# Minibinder design against a DUF1885 family protein

The target was a DUF1885 family protein from Thermoactinomycetaceae, possibly a single domain of it.

Target sequence: MGKSAYIQLVEHSVQKTLSLEDVKKELHRYIQMAEGTGKQLGWEYAKAAFPYTMETKTTHGSPWILLKGKKTEGYKYLCIGVNTGSITKENSFPHIQVTIPDGATHGDHAKANEFCRHLAKAFQAKLYLFNRRIMYFYPRKI

Its site was mostly helical, with aromatic and aliphatic residues (Y30, M33, L41, Y45), a loop tryptophan (W43) and a charged stretch (E114, R117, K121). The binder had 77 residues and met the site mainly through its first helix.

Starting sequence: SIDYSKFTYEEFKREASAQLFWLENFSDYPEDREIVRSKSKKTLKAIKQAFKTGKLTEEQFKELESIMEKVYNYLNQ

All structures and binding effects described here were inferred by computation, not observed. Each variant was made from and compared with the working design, the best so far. Changes always refer to binder residues.

## 1. F26H+E31D

This pair was predicted to be very harmful, and no reliable complex emerged. Binder F26, in helix 1, had rested against target Y30, M33 and H118, while E31, in helix 2, had formed a salt bridge with target R133. Histidine is more polar and aspartate shorter, but either change could have been responsible.

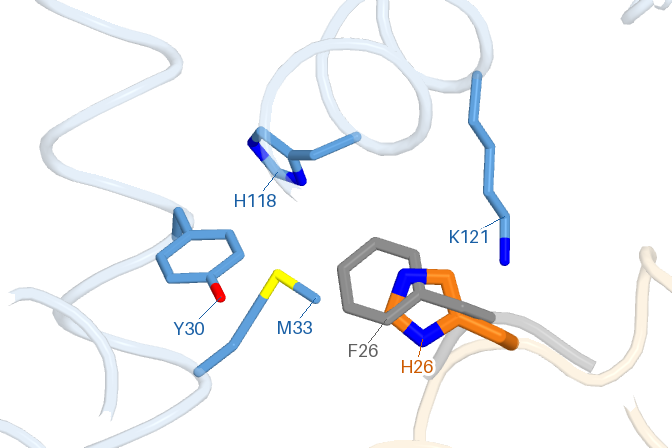
F26H overlaid on the earlier pose near target Y30, M33, H118 and K121, with the old side chain gray, the new one orange and target residues blue. Dashes in these pictures mark polar contacts in a single prediction; the discussion ignores those that don't recur across predictions.

## 2. K13I+F21L

The variant was far inferior by the score, and its placement was uncertain. In helix 1, K13 had lain against target W43, and F21 against Y30, M33, A34, T37 and Y45. Losing a flexible lysine and a broad ring together may have weakened the fit.

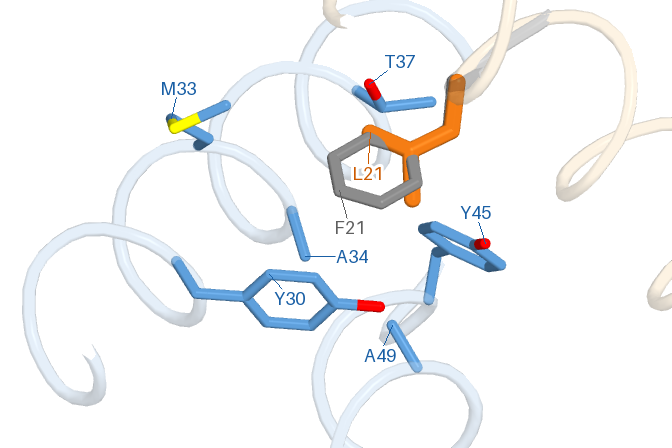
F21L overlaid on the earlier pose among target Y30, M33, A34, T37 and Y45.

## 3. E31A+K70R

These changes were expected to reduce affinity sharply, and the binder found no dependable position. Alanine could not replace the E31 salt bridge to target R133. Arginine kept the charge of K70 but added bulk where helix 3 had touched target Q40.

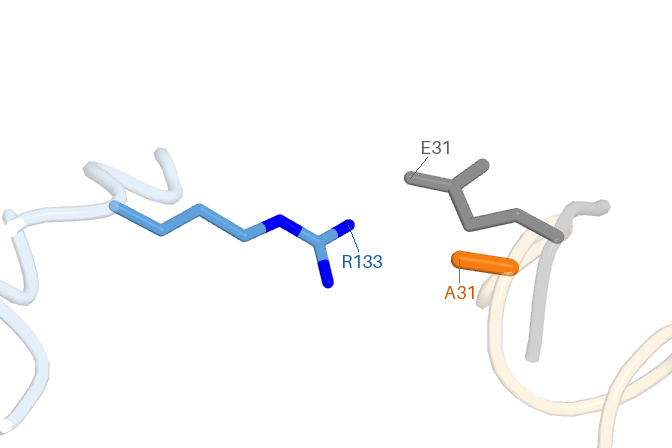
E31A overlaid on the earlier pose beside target R133.

## 4. A18K+K42L

The combination was predicted to be helpful and became the working design. In helix 1, K18 kept alanine's contact with target Y45 and reached far enough to form a salt bridge with E114. Binder position 42, in helix 2, had no lasting target contact before or after. The bridge was a plausible cause, though neither change was tested alone.

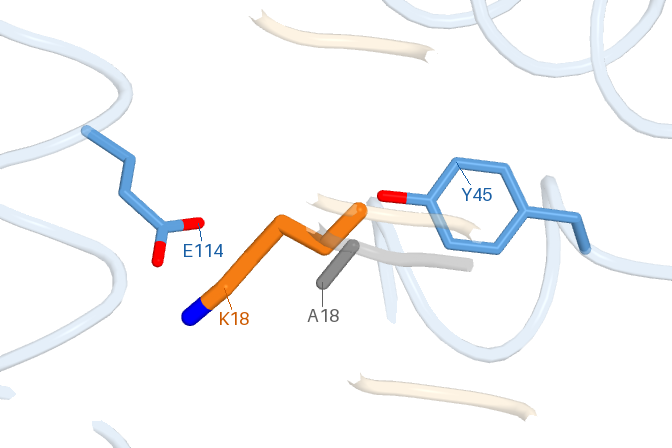
A18K with target Y45 and E114.

## 5. K13W

By the score, this single change was far inferior. Tryptophan lay against target W43 as lysine had, so the contacts did not explain the drop. A rigid, uncharged ring may suit this spot less well than a flexible, charged chain.

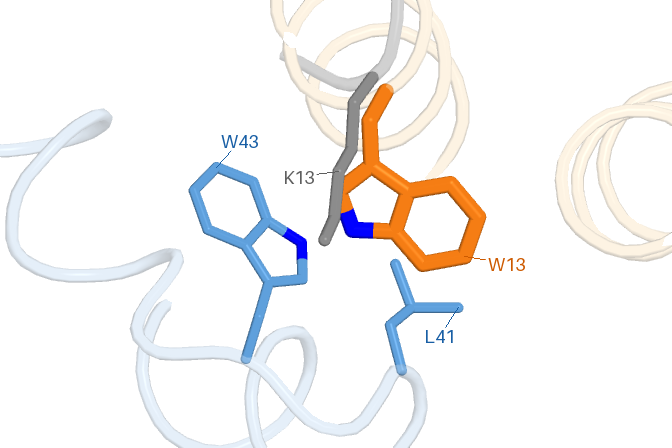
K13W near target L41 and W43.

## 6. F21A+D28Q

A large reduction in affinity was expected, and no trustworthy pose was found. Alanine removed the ring that had filled the patch around target M33 and Y45. Glutamine removed the charge through which D28, in a binder loop, had paired with target K121.

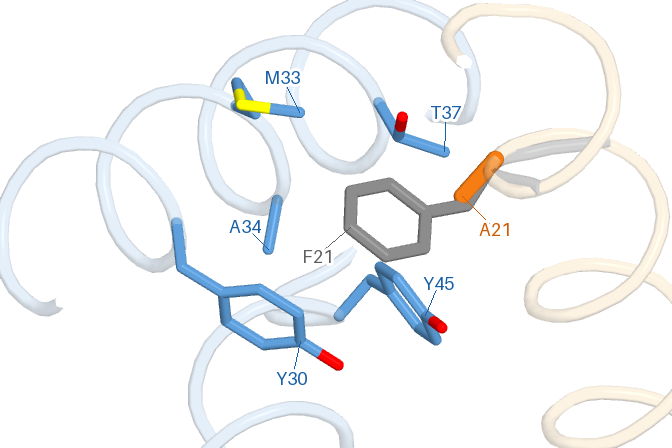
F21A overlaid on the earlier pose among target Y30, M33, A34, T37 and Y45.

## 7. S17W

This change was predicted to be severely harmful, leaving the complex poorly defined. S17, in helix 1, had hydrogen-bonded to target W43 and nestled against W43 and Y45. Tryptophan lacks the hydroxyl and was probably too large for that space.

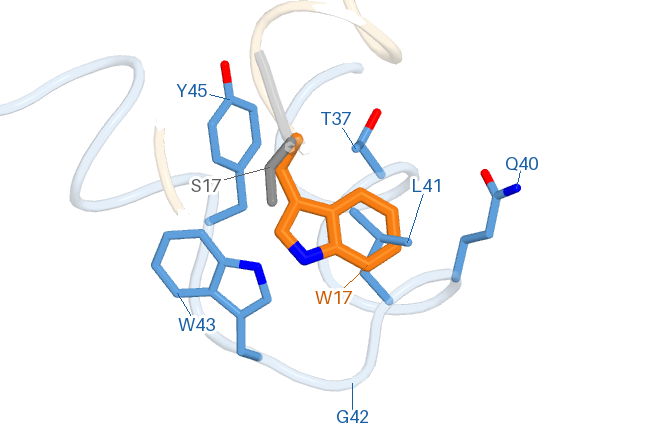
S17W overlaid on the earlier pose near target L41, W43 and Y45.

## 8. K13Y+D28N

The variant was inferior by the score. Y13 stayed against target W43 and added a hydrogen bond to the L41 backbone, while neutral N28 lost the salt bridge to target K121. The new bond evidently did not offset the cost of one or both changes.

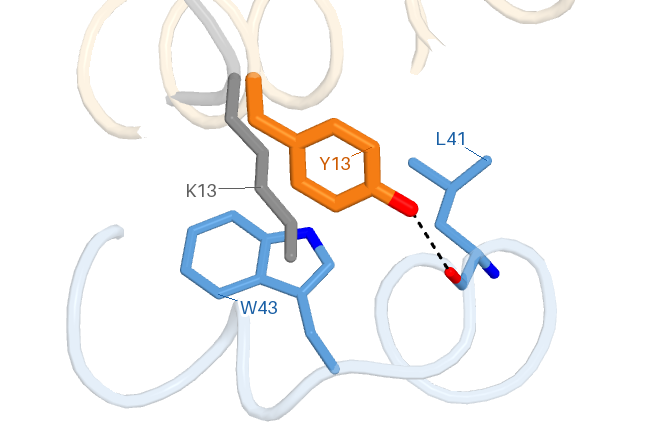
K13Y with target L41 and W43.

## 9. D28E+D32Y

Affinity was expected to fall with this pair. The longer E28 bridged to both target R29 and K121, but Y32, in helix 2, gave up the aspartate's salt bridge to R117 and found no stable partner. The binder shifted: its I47 and F51 met target L41 and W43, while F26 left M33 and H118, and I67 left L41.

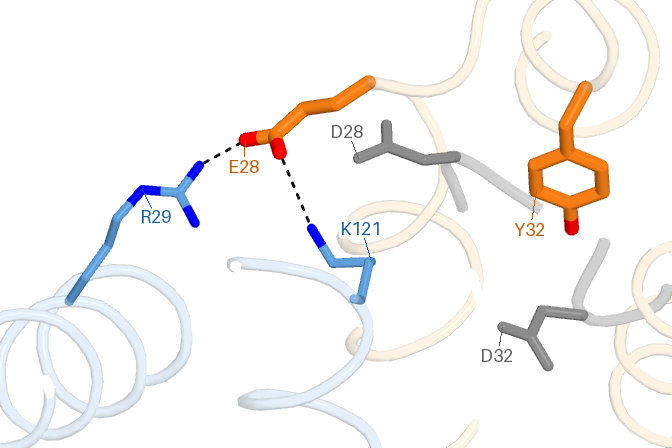
D28E+D32Y with target R29 and K121, the old binder overlaid on the new pose.

## 10. F21L+F26I

Together these were predicted to be very harmful, with no credible docking. The two helix 1 rings had covered the target from Y30 and Y45 across to H118 and K121. Two smaller aliphatic side chains may have filled that surface poorly without adding any polar attraction.

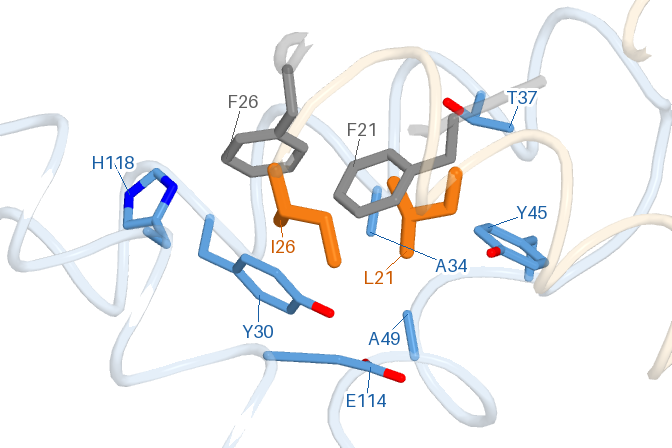
F21L+F26I near target Y30, T37, Y45 and H118.

## 11. N25Y+D32Y

The score rated this variant inferior. In helix 1, N25 had touched only target M33, whereas Y25 also reached H118 and K121 and hydrogen-bonded to H118. However, Y32 again lost the R117 bridge, and the binder moved, breaking the bond from its E24 to target T37. Both D32Y variants fared worse, suggesting that the acid mattered.

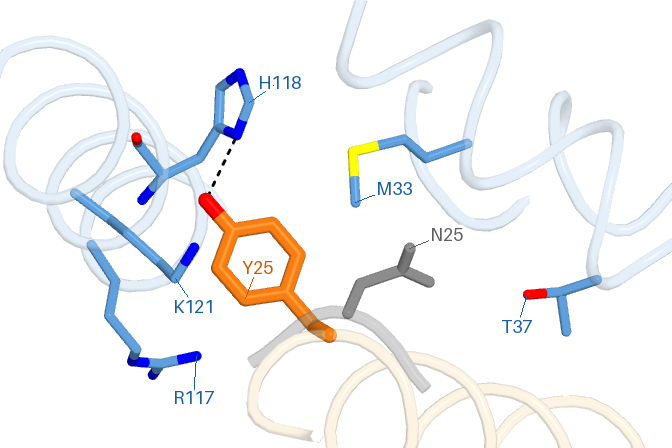
N25Y with target M33, R117, H118 and K121.

## 12. K18E

Reversing this charge was expected to enhance affinity, and the variant became the working design. E18 stayed against target Y45 and bridged to K111 instead of E114, although the like charge of E114 remained close. Binder R14 also lost touch with target W43, and F26 with K121. Either charge could apparently find a partner here, and the contacts did not show why glutamate did better.

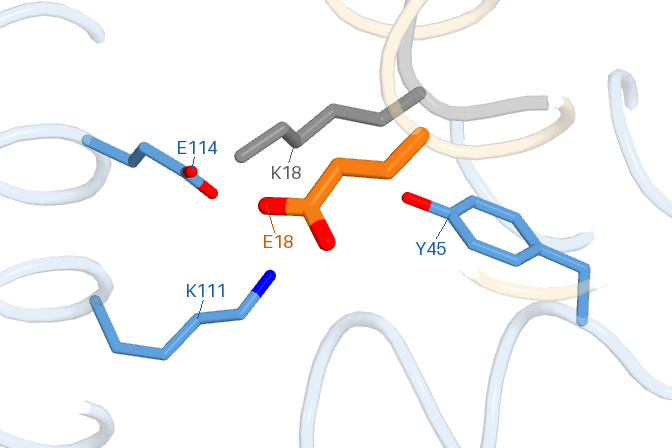
K18E with target Y45, K111 and E114.

## 13. K13W+S17I

This variant was far inferior by the score and had no well-defined pose. Both binder positions had faced target W43. K13W had already been costly alone, and isoleucine could not make serine's hydrogen bond, though its share of the loss was unknown.

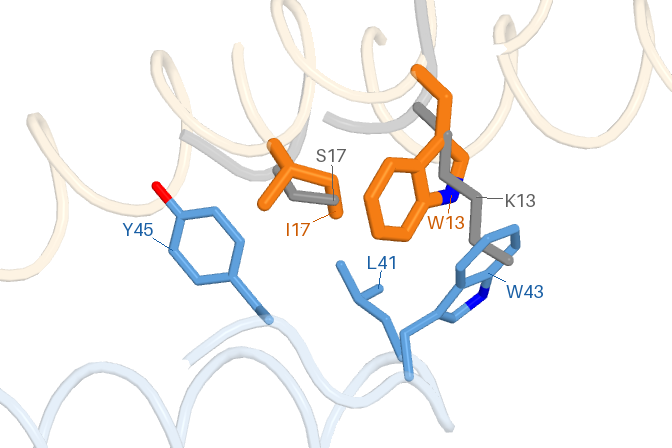
K13W+S17I near target L41, W43 and Y45.

## 14. D32E

The longer acid was predicted to be harmless, with no clear gain, so D32 stayed. E32 preserved the salt bridge to target R117 and added one to K121, and binder F26 regained contact with K121. Charge seemed to matter more here than length.

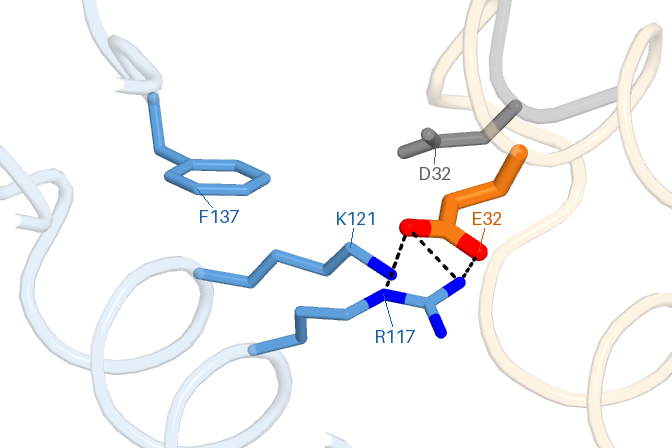
D32E with target R117, K121 and F137, the old binder overlaid on the new pose.

## 15. F21L+F26D

Affinity was expected to stay about the same, and the pair was not kept. L21 held target Y30, M33 and Y45 but lost A34 and T37. D26 traded the ring's contacts for a salt bridge to target K121, and binder E18 now hydrogen-bonded to Y45 through backbone. The acid at 26 may have compensated for the smaller residue at 21.

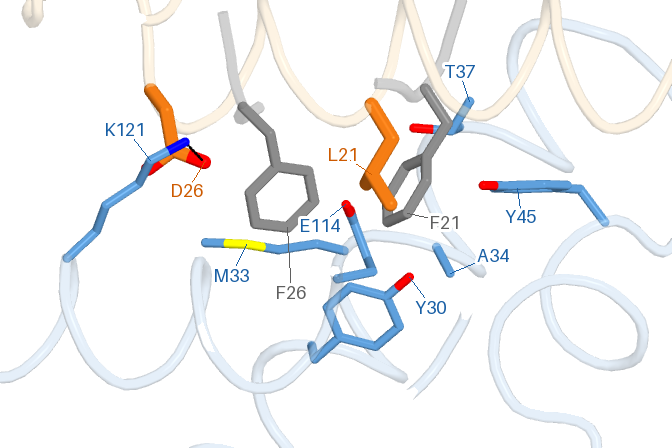
F21L+F26D with target Y30, M33, Y45 and K121.

## 16. R14Q+F21L

These changes were predicted to be strongly harmful. Q14, in helix 1, touched target A48 as arginine had, but without the charge. L21 lost target Y30, and the bridge from binder D32 to R117 disappeared. F21L had been tolerated only alongside F26D, although it was never tested alone.

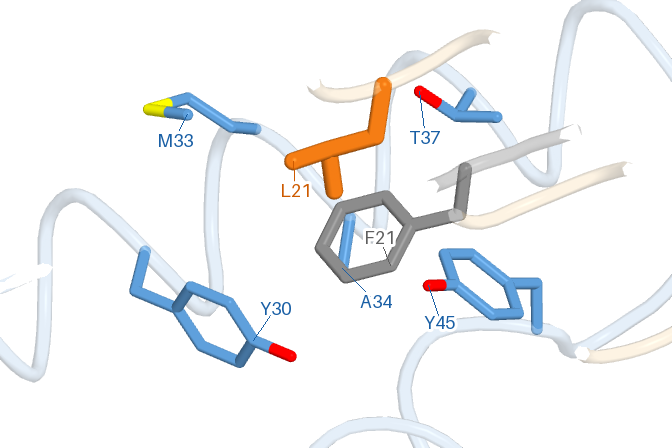
F21L among target Y30, M33, A34, T37 and Y45.

## 17. E18K+F26E

This variant was superior by the score and became the working design. K18 restored the bridge to target E114. E26 kept M33, left Y30, hydrogen-bonded to H118 and made a backbone hydrogen bond with K121, while binder E24 lost its bond to T37. The sequence differed from variant 4 only by F26E and beat the design that had displaced it, so the glutamate likely supplied the gain by suiting this polar, basic edge.

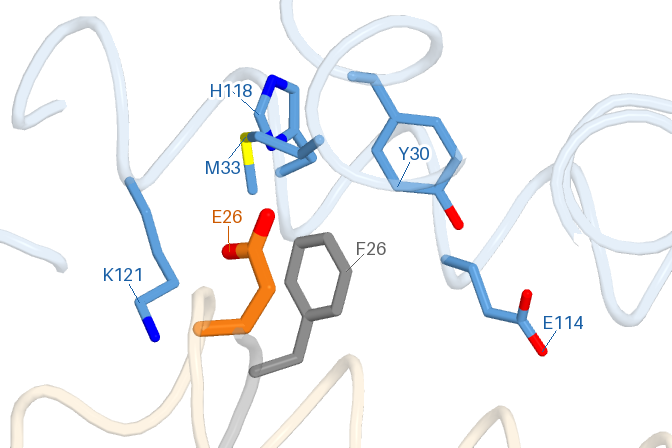
F26E with target Y30, M33, H118 and K121.

## The final design

Variant 17 was the best overall, carrying A18K+K42L+F26E. It was far superior to the start by the score, and its interface was predicted with confidence.

Final sequence: SIDYSKFTYEEFKREASKQLFWLENESDYPEDREIVRSKSKLTLKAIKQAFKTGKLTEEQFKELESIMEKVYNYLNQ

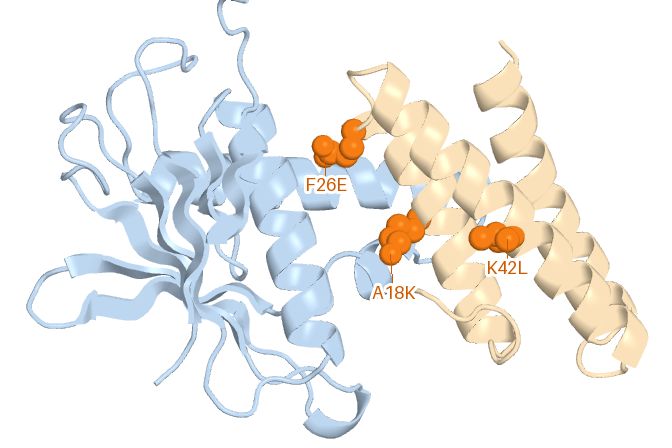
The final complex, with the target pale blue, the binder pale orange and side chains that differ from the start as orange spheres.

## What the target wants

The predictions favored a hydrophobic center with polar edges. Binder F21 covered target Y30, M33, A34, T37 and Y45, while L20, I67 and K70 lay against L41. Beside target W43, the preference was for lysine at binder position 13 and a small, hydrogen-bonding serine at 17.

On the charged side, the predictions favored a long, charged residue at binder position 18, with lysine pairing to target E114 or glutamate to K111. They also favored glutamate at 26, facing H118 and K121, and either acid at 32, facing R117.

The changes to avoid were bulky rings at binder positions 13 and 17 and, on evidence from paired changes only, shrinking F21, placing tyrosine at 32 or replacing R14, D28 or E31. Extra contacts alone did not ensure better predicted binding.